Biochemist: Let's start with the surface the binder covers. The target is an OmpR/PhoB-type domain-containing protein from Sphingomonadales, and the covered patch draws on helices, strands and loops. It mixes exposed greasy and aromatic side chains with a generous supply of arginines. The binder is a 63-residue minibinder that meets it with two helices. Here are the starting sequences.
Target: MNAGATALGVPAATVQLHVADLTLDLIFRRASRAGRRVLLHPREWDVLVYFAWNRNRPITAAELRRHVWEQDHDPKTNSVAVHISRLRDAVDRDFDQPLIHTIRRGSRLNFYLFTDQPQVLEAWGNA
Starting binder: SLEEDIRDLFEFILLLYKNKAKSAKSPEDKLLIGMQSIGDFIRAAKDLIEEEEKEKEKEKENQ

Predicted starting complex, target first:
């Protein structure tokens, strides 16, 4: 299915996103991995789409709150980690290649990294 | 400490840059990757600073 063009100089609306064997259907708000349906609640879907658009770079919890949660005006400060845990269980648990990674340095520094690139994962592991 | 967090962030961003730059096909691509890495660092560092300020403000309110 072809997405329509948007304003000149802006990418056309995307109907599907692909990361490794993960497919996101933006029209029906559905995810599948290796052809198997991945069931997601609406908030986990929104996080996953944000991850796919922003793959291969670090994403903080604060960034997720601004871009995914700000629209809901949710005051809860610890909800990001709970949603990431649920998302990881839905997307990664039963598959050989995890896509959602938490990068930890010491007790305080915590980033999320969404990537299918082995070279990115190897560099982090060899750090 | 915030200083340690910023240093660890910088080291991580540098590792990601080095990995991406290995695949760069032109000087222009390498420059673009570098600029993106600097942007990633600035955004994440700003988030760390802001979270530190919020934690300090909460501590004052709870006194």
């Amino acid at each position: 299915m072809n997405a329509g063009a948007t304003a000149l100089g802006v990418p056309a609306a995307t109907v599907q996103l692909h990361v490794a064997d993960l497919t996101l259907d933006l029209i029906f708000r559905r995810a599948s991995r290796a052809g198997r349906r991945v069931l997601l609640h609406p908030r986990e879907w929104d996080v996953l789409v944000y991850f796919a658009w922003n793959r291969n770079r670090p994403i903080t919890a604060a960034e997720l709150r601004r871009h995914v949660w700000e629209q809901d005006h949710d005051p809860k400060t610890n909800s990001v980690a709970v949603h990431i845990s649920r998302l990881r269980d839905a997307v990664d648990r039963d598959f050989d290649q995890p896509l959602i990674h938490t990068i930890r340095r010491g007790s305080r520094l915590n980033f999320y990294l969404f990537t299918d690139q082995p070279q990115v994962l190897e560099a982090w592991g060899n750090a | 400490s915030l200083e340690e967090d910023i240093r660890d962030l910088f080291e991580f961003i540098l590792l990601l840059y080095k990995n991406k730059a290995k695949s760069a096909k032109s000087p222009e691509d390498k420059l673009l990757i570098g600029m993106q890495s600097i942007g990633d660092f600035i955004r994440a560092a700003k988030d760390l600073i802001e979270e530190e300020e919020k934690e300090k403000e909460k501590e004052k309110e709870n006194q």

Structural biologist: Everything we say about structure or binding is a computed estimate, and only experiments could confirm it. In the starting model, helix 1 of the binder lays F12, I13, L15 and L16 against the target's P58, V120, W124 and A127. Helix 2 is more charged: binder D47, E51 and E52 form salt bridges with target R66, R65 and R108. D5 on helix 1 also pairs with R108. That design is our first baseline, and an edit is carried forward only if it is predicted to beat the baseline of its moment.

Biochemist: Take E11N, on helix 1. Is it expected to be affinity-enhancing or affinity-reducing?

Structural biologist: Expected to be reducing, so the baseline stays. E11 has no steady contact with the target, and with N11 the model no longer settles on a trustworthy placement. The contacts don't explain the loss.

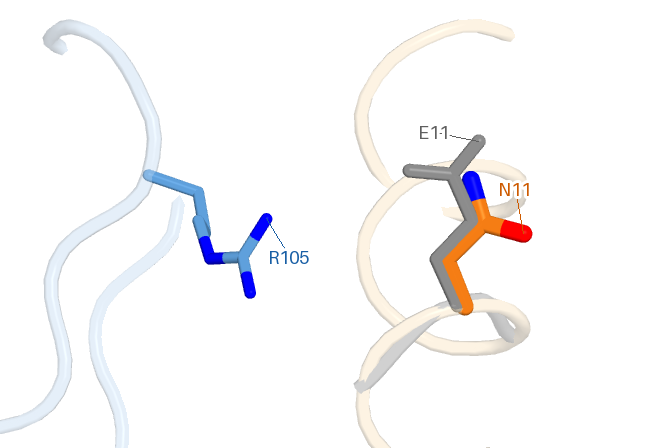
E11N on binder helix 1, laid onto the earlier design's pose near target R105, with the old side chain gray, the new one orange and the target blue. Here and below, any dashes link polar atoms that lie close in one sampled model; only those that persist from model to model count as bonds in the text.

Biochemist: Next, F12L+N19H, both on helix 1. What verdict would you give the pair for binding the target?

Structural biologist: Unfavourable; predicted binding goes down, and neither edit is kept. In the baseline, F12 lies against target P58 and W124, while N19 rests on Q119. The variant has no reliable pose. Leucine is smaller than phenylalanine and not aromatic, which may weaken the contact with W124, but the two edits came together, so neither can be blamed alone.

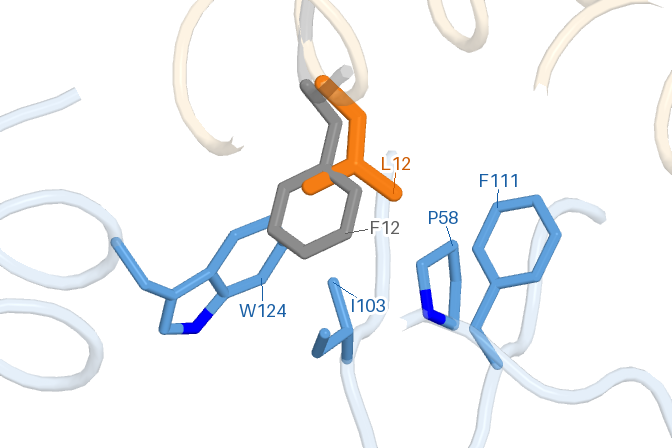
F12L laid onto the earlier design's pose, with target P58, I103, F111 and W124.

Biochemist: Back to position 11, on the same baseline. Good or bad for binding: E11I?

Structural biologist: Bad, by prediction, and the baseline is unchanged. Again a residue without a steady partner is replaced, and again the modelled placement becomes uncertain. A polar and a greasy replacement both lose here, and the contacts don't say why.

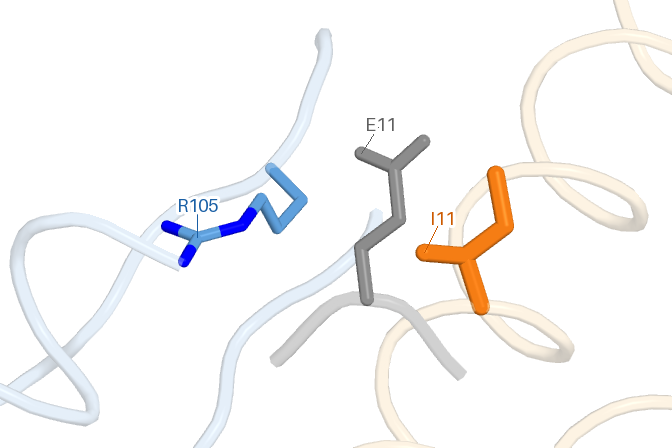
E11I on binder helix 1, with target R105.

Biochemist: Over to helix 2. Does E51K make the binder–target association less stable?

Structural biologist: Yes, the association is predicted to become less stable, so E51 stays. In the baseline it forms a salt bridge with target R65. Lysine reverses the charge, probably turning attraction into repulsion, and the variant has no dependable pose.

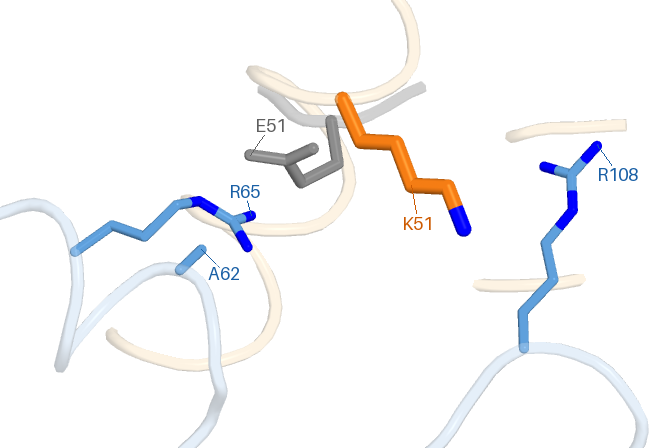
E51K on binder helix 2, with target A62, R65 and R108.

Biochemist: Here is a milder swap on helix 1: L15M. Is it expected to enhance or reduce affinity?

Structural biologist: Expected to be reducing, and L15 is retained. It touches the target's A127 in the baseline. Methionine is also hydrophobic, so one small contact hardly accounts for the result. All we can add is that the variant's placement is unclear.

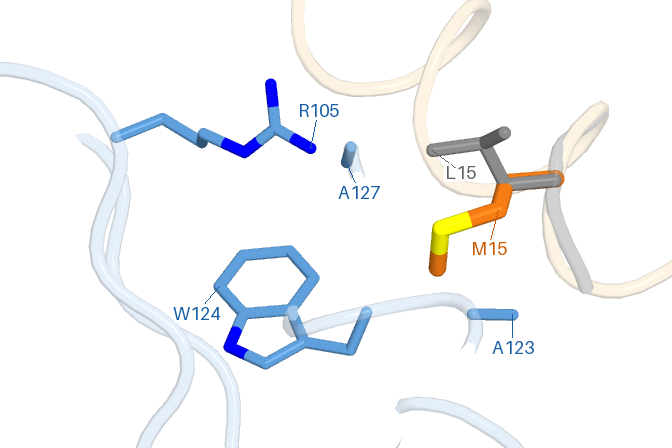
L15M laid onto the earlier design's pose, with target R105, A123, W124 and A127.

Biochemist: And R43H on helix 2: what verdict for binding?

Structural biologist: Unfavourable; binding is predicted to go down, and R43 stays. That is a surprise on paper, because R43 sits near target R57, a like charge, and histidine should usually carry less positive charge. The model finds no firm pose for H43, and the listed contacts leave the loss unexplained.

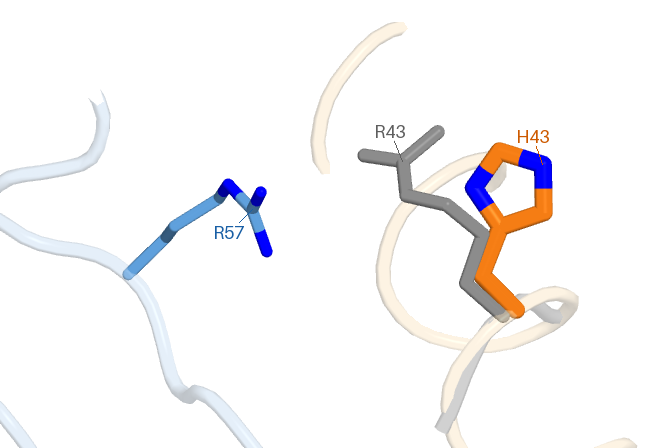
R43H laid onto the earlier design's pose, with target R57.

Biochemist: Further along helix 2, good or bad for binding: D47N?

Structural biologist: Bad, according to the prediction, so D47 remains. It is a busy residue: it hydrogen-bonds to target T60, touches A62 and forms a salt bridge with R66, despite having the acidic E63 nearby. Asparagine is similar in size but uncharged, so losing the R66 salt bridge is a likely cause. The variant's pose is not reliable.

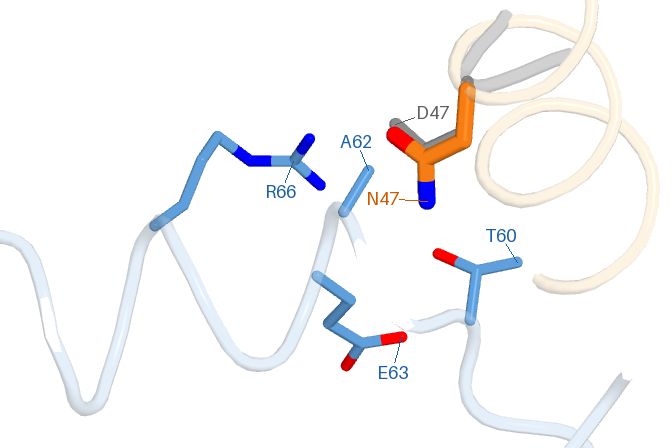
D47N laid onto the earlier design's pose, with target T60, A62, E63 and R66.

Biochemist: Still on helix 2, does A44V make the association less stable?

Structural biologist: No, the association is predicted to become far more stable, and A44V is carried forward. A44 only grazes target T60, whereas V44 rests against both P58 and T60. The larger hydrophobic side chain probably fills space that alanine leaves open. Elsewhere, L15 now reaches W124, L16 reaches P58 and N19 reaches V120, although the salt bridge from D5 to R108 disappears.

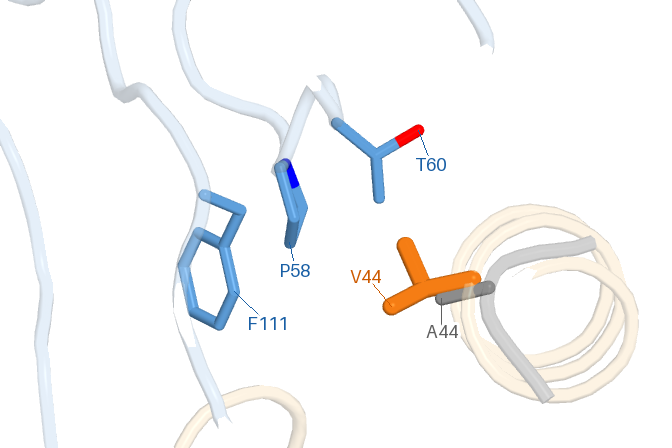
A44V on binder helix 2, with target P58, T60 and F111.

Biochemist: With A44V in the baseline, return to position 47. Is D47L expected to be affinity-enhancing or affinity-reducing?

Structural biologist: Expected to be strongly reducing, so D47 stays. In this baseline it still hydrogen-bonds to target T60 and pairs with R66. Leucine can do neither through its side chain, which is the likely problem, and the model loses confidence in the pose. Together with D47N, this suggests that the acid matters here.

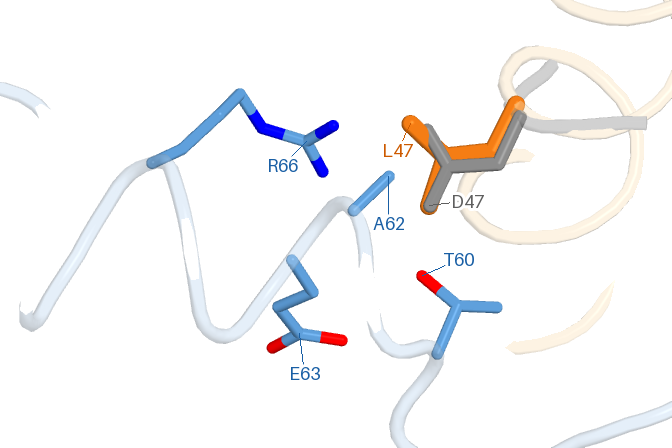
D47L laid onto the earlier design's pose, with target T60, A62, E63 and R66.

Biochemist: What verdict would you give D40E, at another acidic position on helix 2?

Structural biologist: Unfavourable; predicted binding goes down by a wide margin, and D40 is kept. D40 lies against target R57 and P58. Glutamate keeps the charge but is longer, and the whole pose shifts. E40 now meets T60 and R66, partners that D47 holds in the baseline, and it also comes near the acidic E63. D5 regains its salt bridge with R108, but F12 loses I103 and V120. The extra length may be what the original pose can't accommodate.

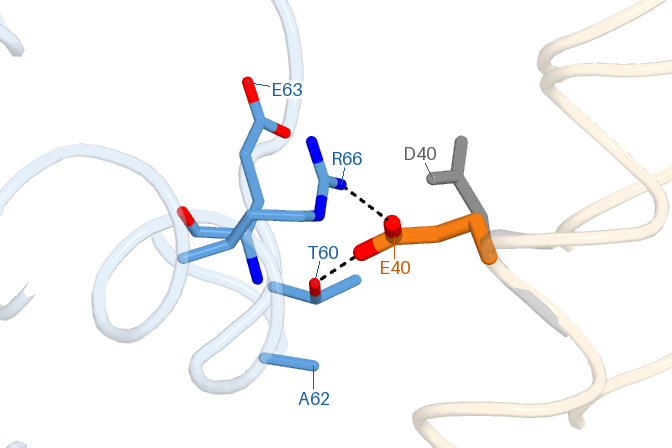
D40E in its new pose, with the old binder laid on for comparison and target T60, A62, E63 and R66 shown.

Biochemist: Near the start of helix 1, good or bad for binding: L2Q+D5T?

Structural biologist: Good, by prediction, and both edits join A44V in the baseline. Position 2 has no steady target contact before or after. D5 touches target R108, and T5 touches both R108 and L109. Against that, F12 loses P58 and L48 loses L109, so the contacts don't clearly explain the gain. Nor can we say which edit brings it.

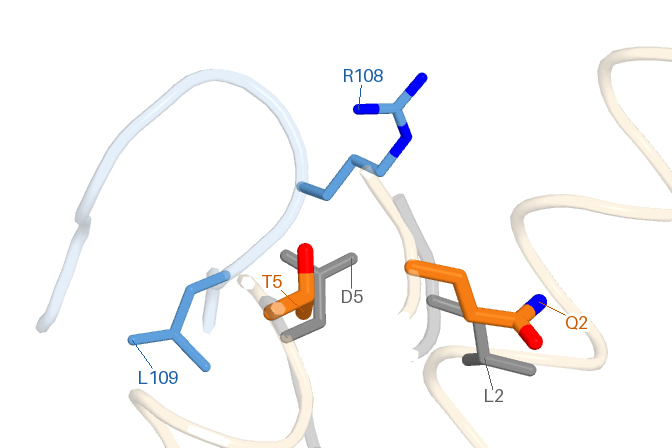
L2Q+D5T on binder helix 1, with target R108 and L109.

Biochemist: On that new baseline, does S1Y+D8E make the association less stable? S1 is in the loop before helix 1, and D8 is on the helix.

Structural biologist: Yes, it is predicted to become less stable, and neither edit is kept. Y1 only brushes target R108, just as S1 does. E8 still rests on R105, as D8 does, and F12 even regains P58. Nothing in those contacts accounts for the loss, and the pairing hides which edit matters.

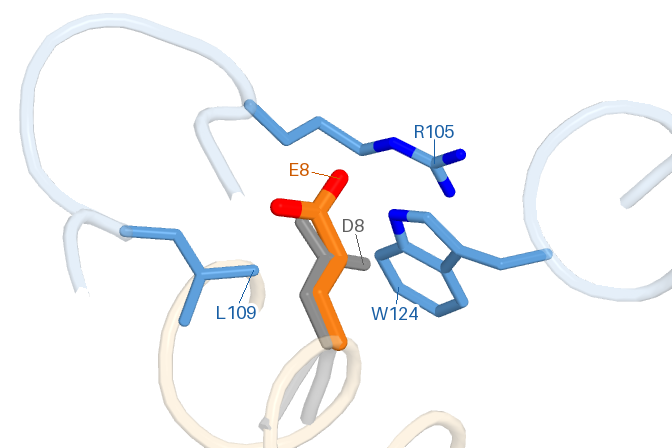
D8E on binder helix 1, with target R105, L109 and W124.

Biochemist: Position 11 once more: is E11H expected to enhance or reduce affinity?

Structural biologist: Expected to be neither, so E11 stays by default. In this baseline it lightly touches target R105 and W124, while H11 lies more firmly against W124. Aromatic contact there seems acceptable, but it brings no predicted gain.

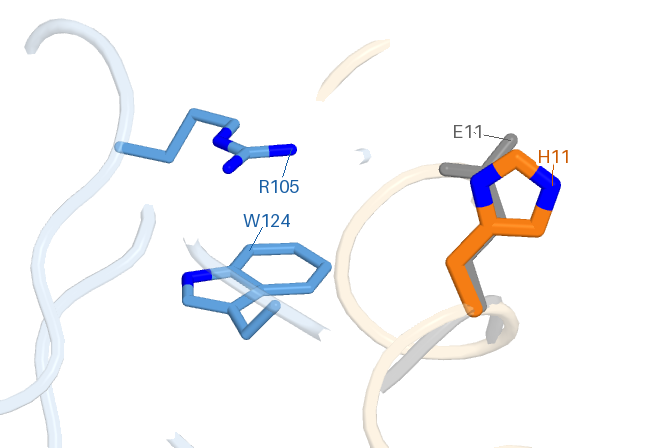
E11H on binder helix 1, with target R105 and W124.

Biochemist: What verdict would you give D40Y+L48I, both on helix 2?

Structural biologist: Unfavourable; binding is predicted to go down sharply, and both original residues stay. D40 contacts target R57 and P58, while L48 only skims R108, L109 and N110. The variant has no trustworthy pose. Tyrosine is bulkier and lacks aspartate's negative charge beside R57, which may contribute, but L48I could share the blame.

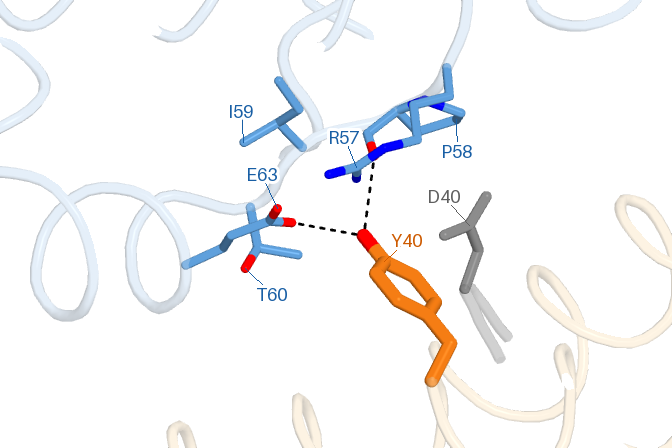
D40Y on binder helix 2, with target R57, P58, I59, T60 and E63.

Biochemist: On helix 1 again, good or bad for binding: L9I+I13N?

Structural biologist: Bad, and by a large predicted margin, so L9 and I13 remain. L9 sits on target L109 and F111, and I13 on P58. Asparagine puts a polar group where a greasy one was, a plausible source of trouble. L9I changes shape more than character, but the two effects can't be separated, and the pose is unreliable.

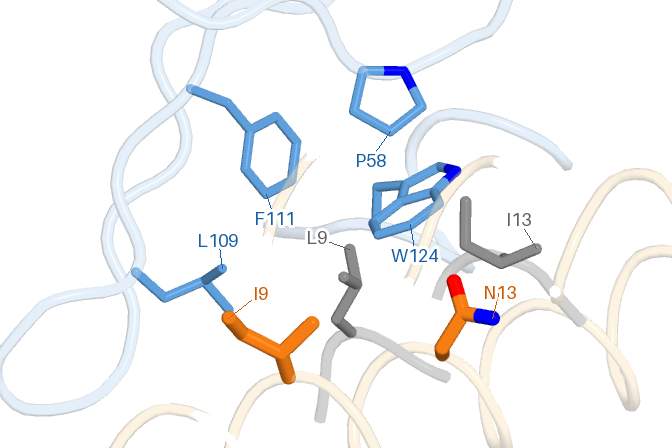
L9I+I13N on binder helix 1, with target P58, L109, F111 and W124.

Biochemist: One edit on each helix now: does F12Y+E51H make the association less stable?

Structural biologist: Yes, much less stable in the prediction, and the baseline is unchanged. F12 is surrounded by target I103, F111, L113, V120 and W124, and E51 pairs with R65. Tyrosine adds a polar hydroxyl in a greasy setting, and histidine gives up the negative charge. Either could hurt, and the model finds no firm pose for the pair.

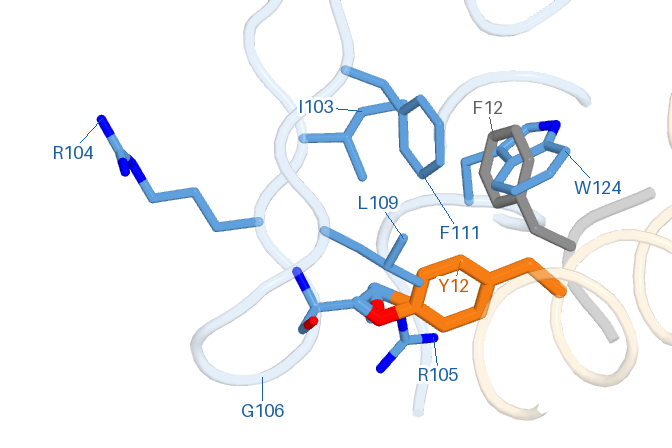
F12Y on binder helix 1, with target I103, R104, R105, G106, L109, F111 and W124.

Biochemist: So which design comes out on top?

Structural biologist: The one carrying A44V, L2Q and D5T, predicted to bind far better than the start, with a confidently modelled interface.
Final binder: SQEETIRDLFEFILLLYKNKAKSAKSPEDKLLIGMQSIGDFIRVAKDLIEEEEKEKEKEKENQ

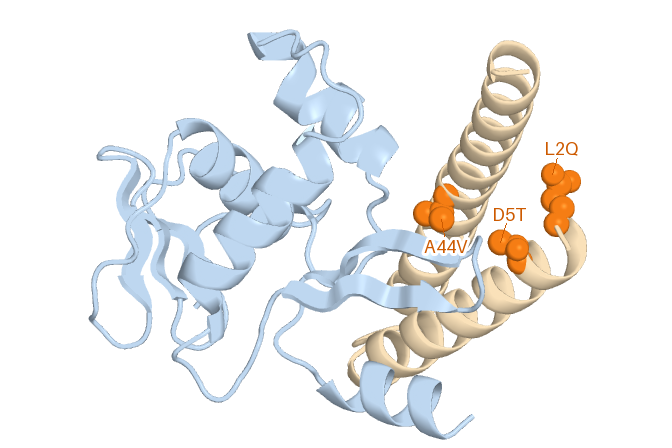
The whole final complex, with the target pale blue, the binder pale orange and the side chains that differ from the start as orange spheres.

Biochemist: What does this target want from a binder, then?

Structural biologist: The predictions favor a greasy face on helix 1. L9, F12, I13, L15 and L16 cover target P58, L109, F111, L113 and W124, and every edit tried among the first four lost, though only L15M was tested alone. At position 44 on helix 2, a mid-sized hydrophobic residue is favored over alanine, against P58 and T60.

Biochemist: And the charges?

Structural biologist: Acids should face the target's arginines. D47 meets R66 and E51 meets R65. Neutral replacements for D47 lost, as did the reversed charge in E51K. D40, beside R57, seems to need aspartate's short length as well as its charge, since D40E lost alone; D40Y was tested only with L48I. So avoid neutralizing or reversing those acids, and be wary of polar groups on the greasy face. Don't assume that every like-charge pair needs fixing, either: R43H lost. Position 11 remains a puzzle, and the gain from L2Q+D5T still has to be credited to the pair.